Engineer: What surface does this minibinder cover on its target, a DUF305 domain-containing protein?

The target sequence is MAVILAVLLPAVDVKSPSRLRQLVSNVMSVCNIGIESFGDEAAYLSAMNNSMEQMMYDMVVPPTGDLDRDFVQMMTPHHQGAINMAQIYLRFGGNEQLKRIAQEVIIDQLQEMNVMRLAIGDEPLSPALAPTQAGNY

The 63-residue starting binder is DELSEEERALREAEYFADLAQRIANDGDDDDDEDDEEKKIRKKRIVYILGQIAASLLAYALFS

A model of the two together, with the target as the first chain:
Amino acid sequence: MAVILAVLLPAVDVKSPSRLRQLVSNVMSVCNIGIESFGDEAAYLSAMNNSMEQMMYDMVVPPTGDLDRDFVQMMTPHHQGAINMAQIYLRFGGNEQLKRIAQEVIIDQLQEMNVMRLAIGDEPLSPALAPTQAGNY
Amino acid sequence: DELSEEERALREAEYFADLAQRIANDGDDDDDEDDEEKKIRKKRIVYILGQIAASLLAYALFS
Repeated sequence: MAVILAVLLPAVDVKSPSRLRQLVSNVMSVCNIGIESFGDEAAYLSAMNNSMEQMMYDMVVPPTGDLDRDFVQMMTPHHQGAINMAQIYLRFGGNEQLKRIAQEVIIDQLQEMNVMRLAIGDEPLSPALAPTQAGNY
Repeated sequence: DELSEEERALREAEYFADLAQRIANDGDDDDDEDDEEKKIRKKRIVYILGQIAASLLAYALFS
């Protein structure tokens, strides 16, 4: 009896980029509903949730046929999401050791994005953060 | 299971998100208004189910 409702789930093409993005939006909107129960922490959690949503949304990218480029295209929004979350911690957080970790995350992830772009022959996002050997006095 | 692990995770993410949405929407206007703790617990259940769905979704996207 209970299984009958499960059979009604459509066999939709969940690999379609637009459908995957819609699933991302639906899942994250559900998370936002629950965040209201956390009182004073809700603003921080909402900012973190929004960064997660943007990251996942941007990671839904069509393949280019070049494995190296596809890797960089997926890892770039992933790194940007981590940077955004670290920046959010720096706005809200009070633990000095965690602040140092968040600052390191921002610096390291920016450098990695630049290195990944150089690796596939693209220009870096910020020349000041190009491979550290030149800037590591 | 003939679905790939990625496809199964996506379907489970949708299942848990739908469940959480139904709980959030389900005639929870019962006028038991002296139970603010129950309303908070319900929202926390919705949050937990949403996090399960988000984790499954992240698994499918990152793997």

Analyst: It covers a mostly helical, largely hydrophobic surface. Binder helix 1 runs from target V14 past L20 and V27 to I33. Helix 2 shares part of that stretch and extends to target F38, M56, M59 and H78. Every structure and every effect on binding here comes from computation, not experiment.

Engineer: How does the binder fare with K43H, in helix 2?

Analyst: It is predicted to be harmless, with no real gain. K43 forms a salt bridge with target E36, whereas histidine rests against S37, so that charge pair appears dispensable. The starting design remains the incumbent, the best so far and the basis for the next design.

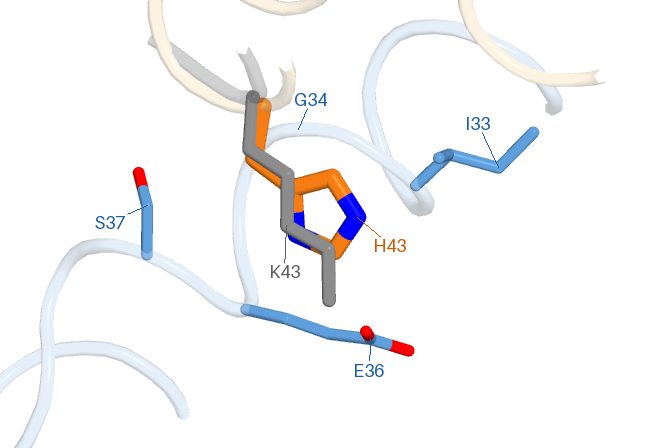
K43H near target I33, G34, E36 and S37, with the old side chain gray, the new one orange and target residues blue. Throughout, dashed lines are the polar contacts of just the one model drawn; some don't hold up in repeat predictions, and the text doesn't count them.

Engineer: What about E7W+Y47V+A54Y, across both helices?

Analyst: That is predicted to impair binding severely. In the incumbent, E7 pairs with target K15, Y47 lies against G34, I35 and F38, and A54 grazes V27, M28, C31 and M56. The variant cannot be placed reliably. Lost charge, lost aromatic surface or crowding could each contribute.

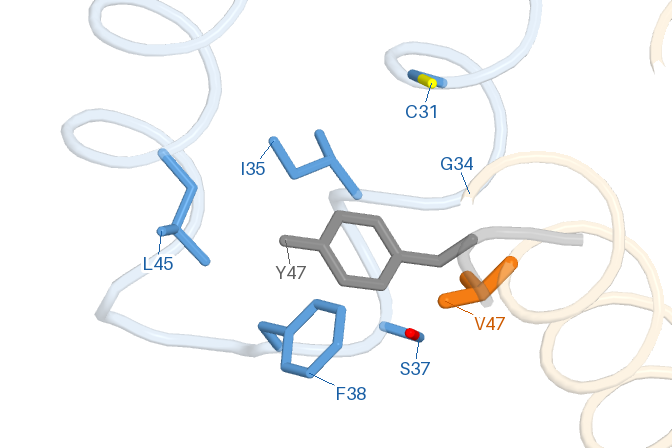
Y47V with target C31, G34, I35, S37, F38 and L45.

Engineer: And L10I, in helix 1?

Analyst: It is predicted to improve binding and becomes the incumbent. Leucine touches target V14 and L20, while isoleucine in this model keeps L20. Elsewhere, binder E14 gains a salt bridge to target R19 and K43 settles against E36, though L57 loses V27. Branching nearer the backbone may seat the helix better on this hydrophobic patch.

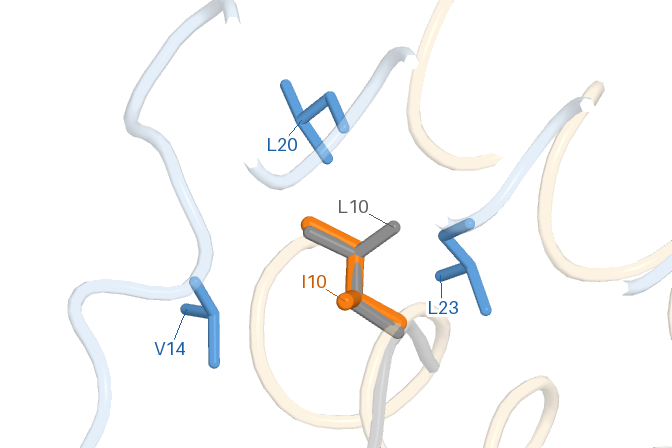
L10I beside target V14, L20 and L23.

Engineer: What does V46R do in helix 2?

Analyst: It is predicted to be very harmful. Valine sits against target I33, and with arginine no dependable binding arrangement emerges. A long, charged side chain probably fits poorly at this nonpolar spot.

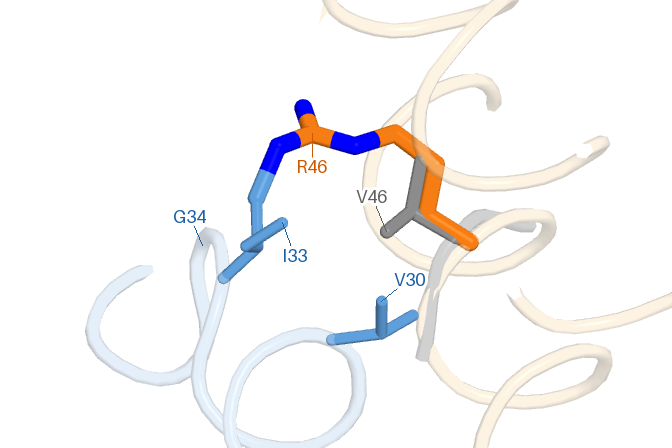
V46R with target V30, I33 and G34.

Engineer: How does I10M compare, back in helix 1?

Analyst: It is predicted to impair binding, so I10 stays. Methionine reaches target V14 as well as L20, and binder L57 regains V27, so lost contacts do not explain the result. Isoleucine outranks both leucine and methionine, which suggests that shape matters beyond hydrophobicity.

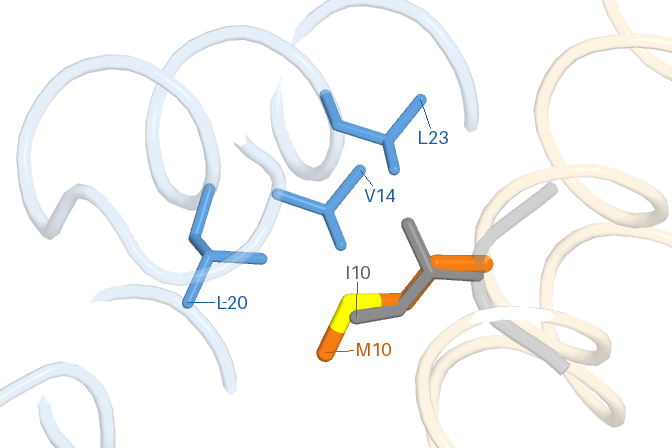
I10M beside target V14, L20 and L23.

Engineer: What happens with A53H, in helix 2?

Analyst: This substitution is predicted to impair binding greatly. Alanine's methyl group meets target V27, while the histidine design has no trustworthy placement. The helices probably approach too closely to admit a ring.

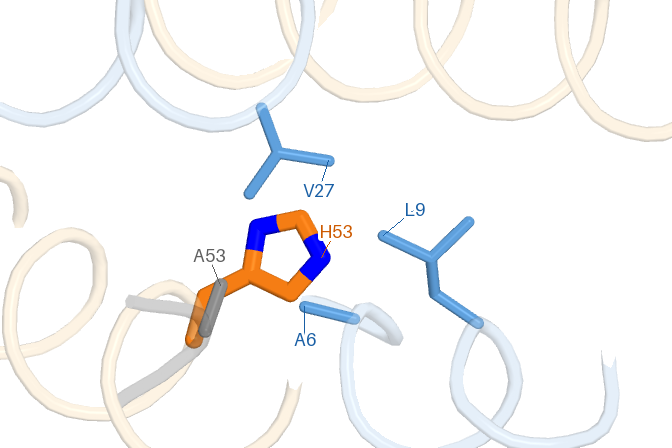
A53H with target A6, L9 and V27.

Engineer: And G50L, a turn earlier?

Analyst: It is predicted to be very harmful too. Glycine lies just within reach of target V27, V30 and C31, and with leucine the binder's position becomes uncertain. Having no side chain here likely lets helix 2 lie close to the target.

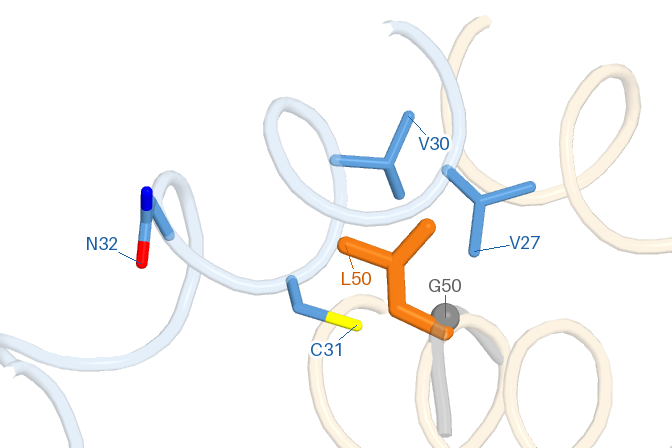
G50L, overlaid on the earlier design's pose, with target V27, V30, C31 and N32.

Engineer: How about R11E+E12Q+A53K, spanning both helices?

Analyst: The combination is predicted to impair binding sharply. Beforehand, R11 touches target V14, E12 has no lasting partner and A53 meets V27. Afterward, no contacts can be assigned with confidence. Crowding at position 53 would fit A53H as well, but this design does not isolate it.

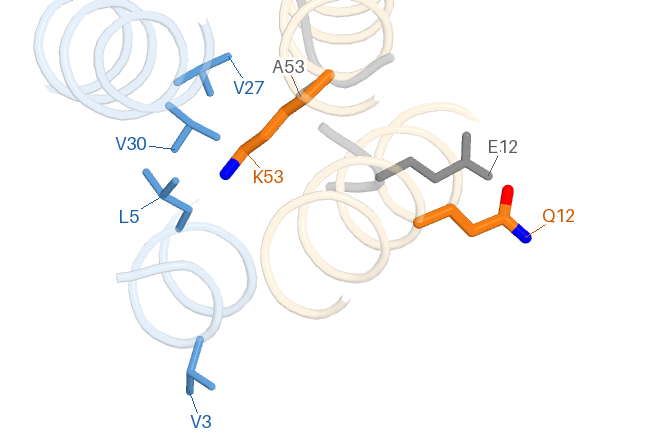
A53K and E12Q with target V3, L5, V27 and V30.

Engineer: What comes of E14D+Y47V+L57I, also on both helices?

Analyst: That set is predicted to be highly harmful. In the incumbent, E14 pairs with target R19 and touches L23, Y47 covers G34, I35 and F38, and L57 meets L23, V24 and M56. The variant's placement is unresolved. Aspartate shortens the acid's reach, valine removes a ring and isoleucine shifts a branch. Y47V recurs here, but never appears alone, so its share is unknown.

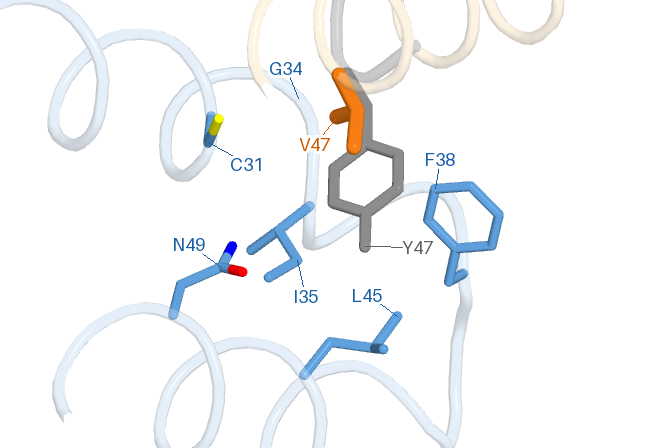
Y47V with target C31, G34, I35, F38, L45 and N49.

Engineer: And F62M, at the end of helix 2?

Analyst: It is predicted to be helpful, and joins L10I in the incumbent. Phenylalanine contacts target M59 and H78, while methionine here keeps H78. Binder K43 also picks up target G34, and L57 recovers V27. A flexible side chain may let the helix settle better than a rigid ring does.

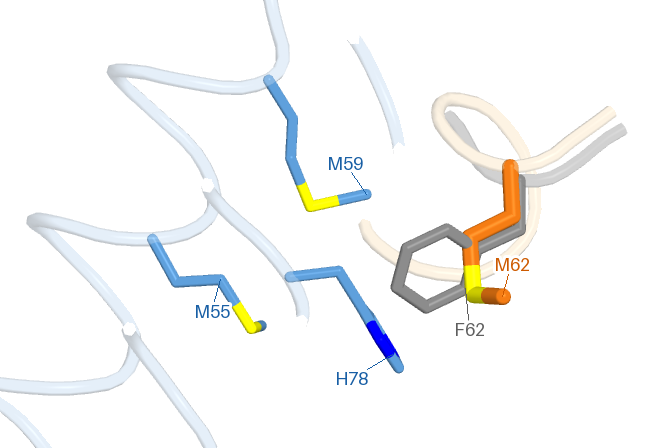
F62M near target M55, M59 and H78.

Engineer: What about A20G+Q21F+Q51M, involving both helices?

Analyst: Together they are predicted to be harmless, but the incumbent stands. Position 20 skims target V30 either way. Q21 only brushes V30 and I33, whereas phenylalanine lies against both, plus N26 and S29. Binder position 51 trades a hydrogen bond to target N49 for contact with C31 and M52. Y47 gains C31, but K43 loses G34 and L57 loses V27. Those losses, or glycine's tendency to loosen helices, may offset the added packing.

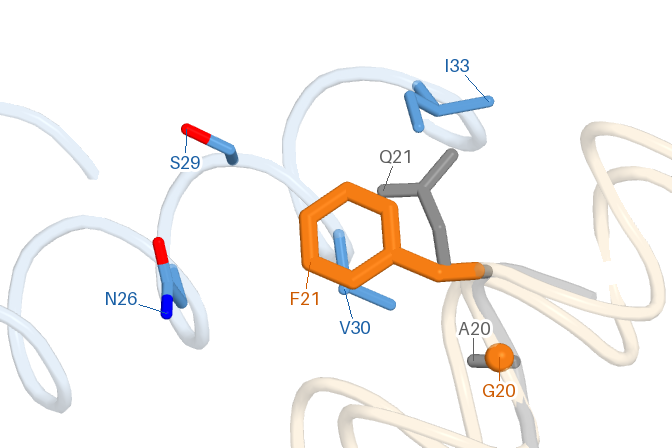
Q21F and A20G with target N26, S29, V30 and I33.

Engineer: How does R11V+Q51M+A58M fare, again across both helices?

Analyst: It is predicted to improve binding, and all three substitutions carry forward. In the incumbent's model, R11 hydrogen-bonds to the backbone of target P10 and V12 and leans on V12, whereas valine merely grazes V14. M51 gives up glutamine's bond to target N49 and meets C31. A58 hardly reaches target M56, but methionine nestles among M55, M56 and M59. Binder Y47 also gains C31, and L61 gains M59. Filling out the methionine-rich patch is a plausible reason, though no single substitution can take the credit.

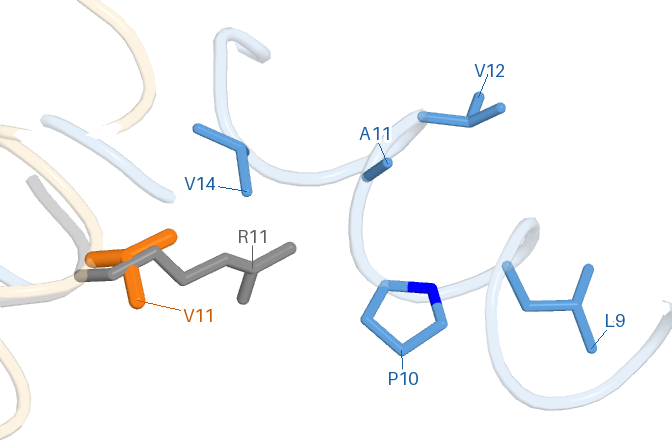
R11V with target L9, P10, A11, V12 and V14.

Engineer: What does A17V do in helix 1?

Analyst: It is predicted to leave binding about the same, so A17 stays. Valine keeps alanine's contact with target V27 and adds N26, while binder A20 meets V30. There seems to be room for a little more bulk, without reward.

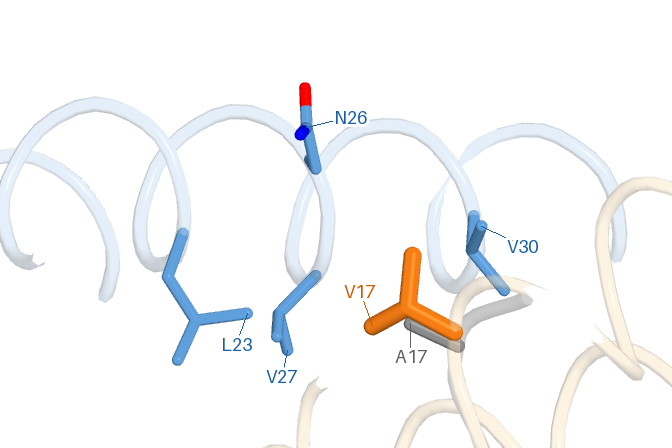
A17V beside target L23, N26, V27 and V30.

Engineer: And E2D, in the N-terminal loop?

Analyst: It is predicted to be harmless, and the incumbent is unchanged. Neither acid holds a persistent contact with the target, which probably explains the indifference.

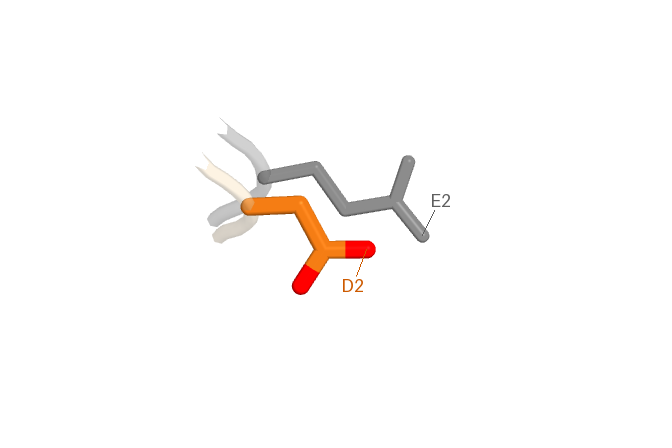
E2D, with no target residue near enough to draw.

Engineer: What happens with I40K, in helix 2?

Analyst: It is predicted to be neutral and is not kept. Both side chains only skirt target S37, although binder M62 gains contact with M74. This position at the rim is probably exposed enough to accept a charge.

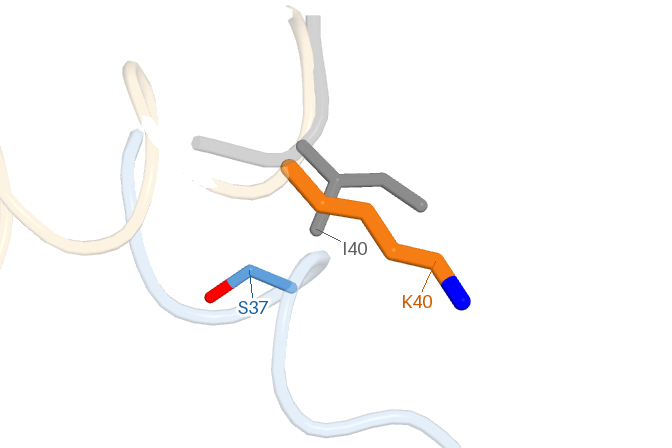
I40K near target S37.

Engineer: How about L61W, near the end of that helix?

Analyst: It is predicted to be harmful, so L61 stays. Leucine contacts target M56 and M59, and tryptophan adds V24, V60 and M74. Binder A54 gains M56, but M62 loses the contact it has with M59 in the incumbent. The large ring may disturb its neighbors' fit despite touching more of the target.

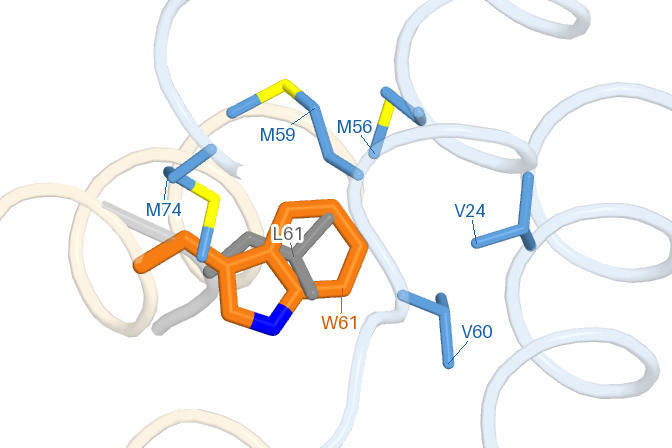
L61W with target V24, M56, M59, V60 and M74.

Engineer: Which design is best overall?

Analyst: The one carrying L10I+R11V+Q51M+A58M+F62M. That set is predicted to improve binding greatly over the start, with a confidently modelled interface.

Its sequence is DELSEEERAIVEAEYFADLAQRIANDGDDDDDEDDEEKKIRKKRIVYILGMIAASLLMYALMS

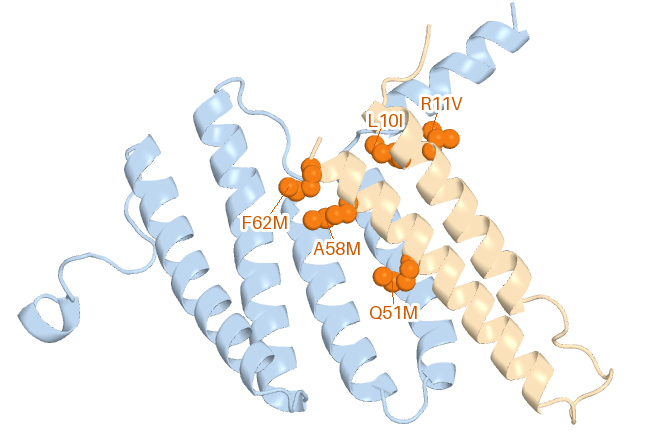
The whole final complex, with the target pale blue, the binder pale orange and side chains that differ from the start as orange spheres.

Engineer: So what does this target want from a binder?

Analyst: The predictions favor a closely fitted hydrophobic face with polar edges. On helix 1, that means isoleucine at 10 against target V14 and L20, with acidic E6 and E14 facing target K15 and R19. On helix 2, binder L57, M58, L61 and M62 form a nonpolar cluster around target M56 and M59, and M51 meets C31. Aromatic Y47 covers target C31, G34, I35 and F38, while binder R44 hydrogen-bonds to the backbone of S37, though neither is tested alone.

Opposite target V27, V30 and I33, the predictions favor compact residues: binder V46, G50 and A53. They tolerate the changes tried at binder positions 2, 17, 40 and 43. They disfavor arginine at 46, bulk at 50 or 53 and tryptophan at 61, and they prefer flexible methionine to phenylalanine at 62.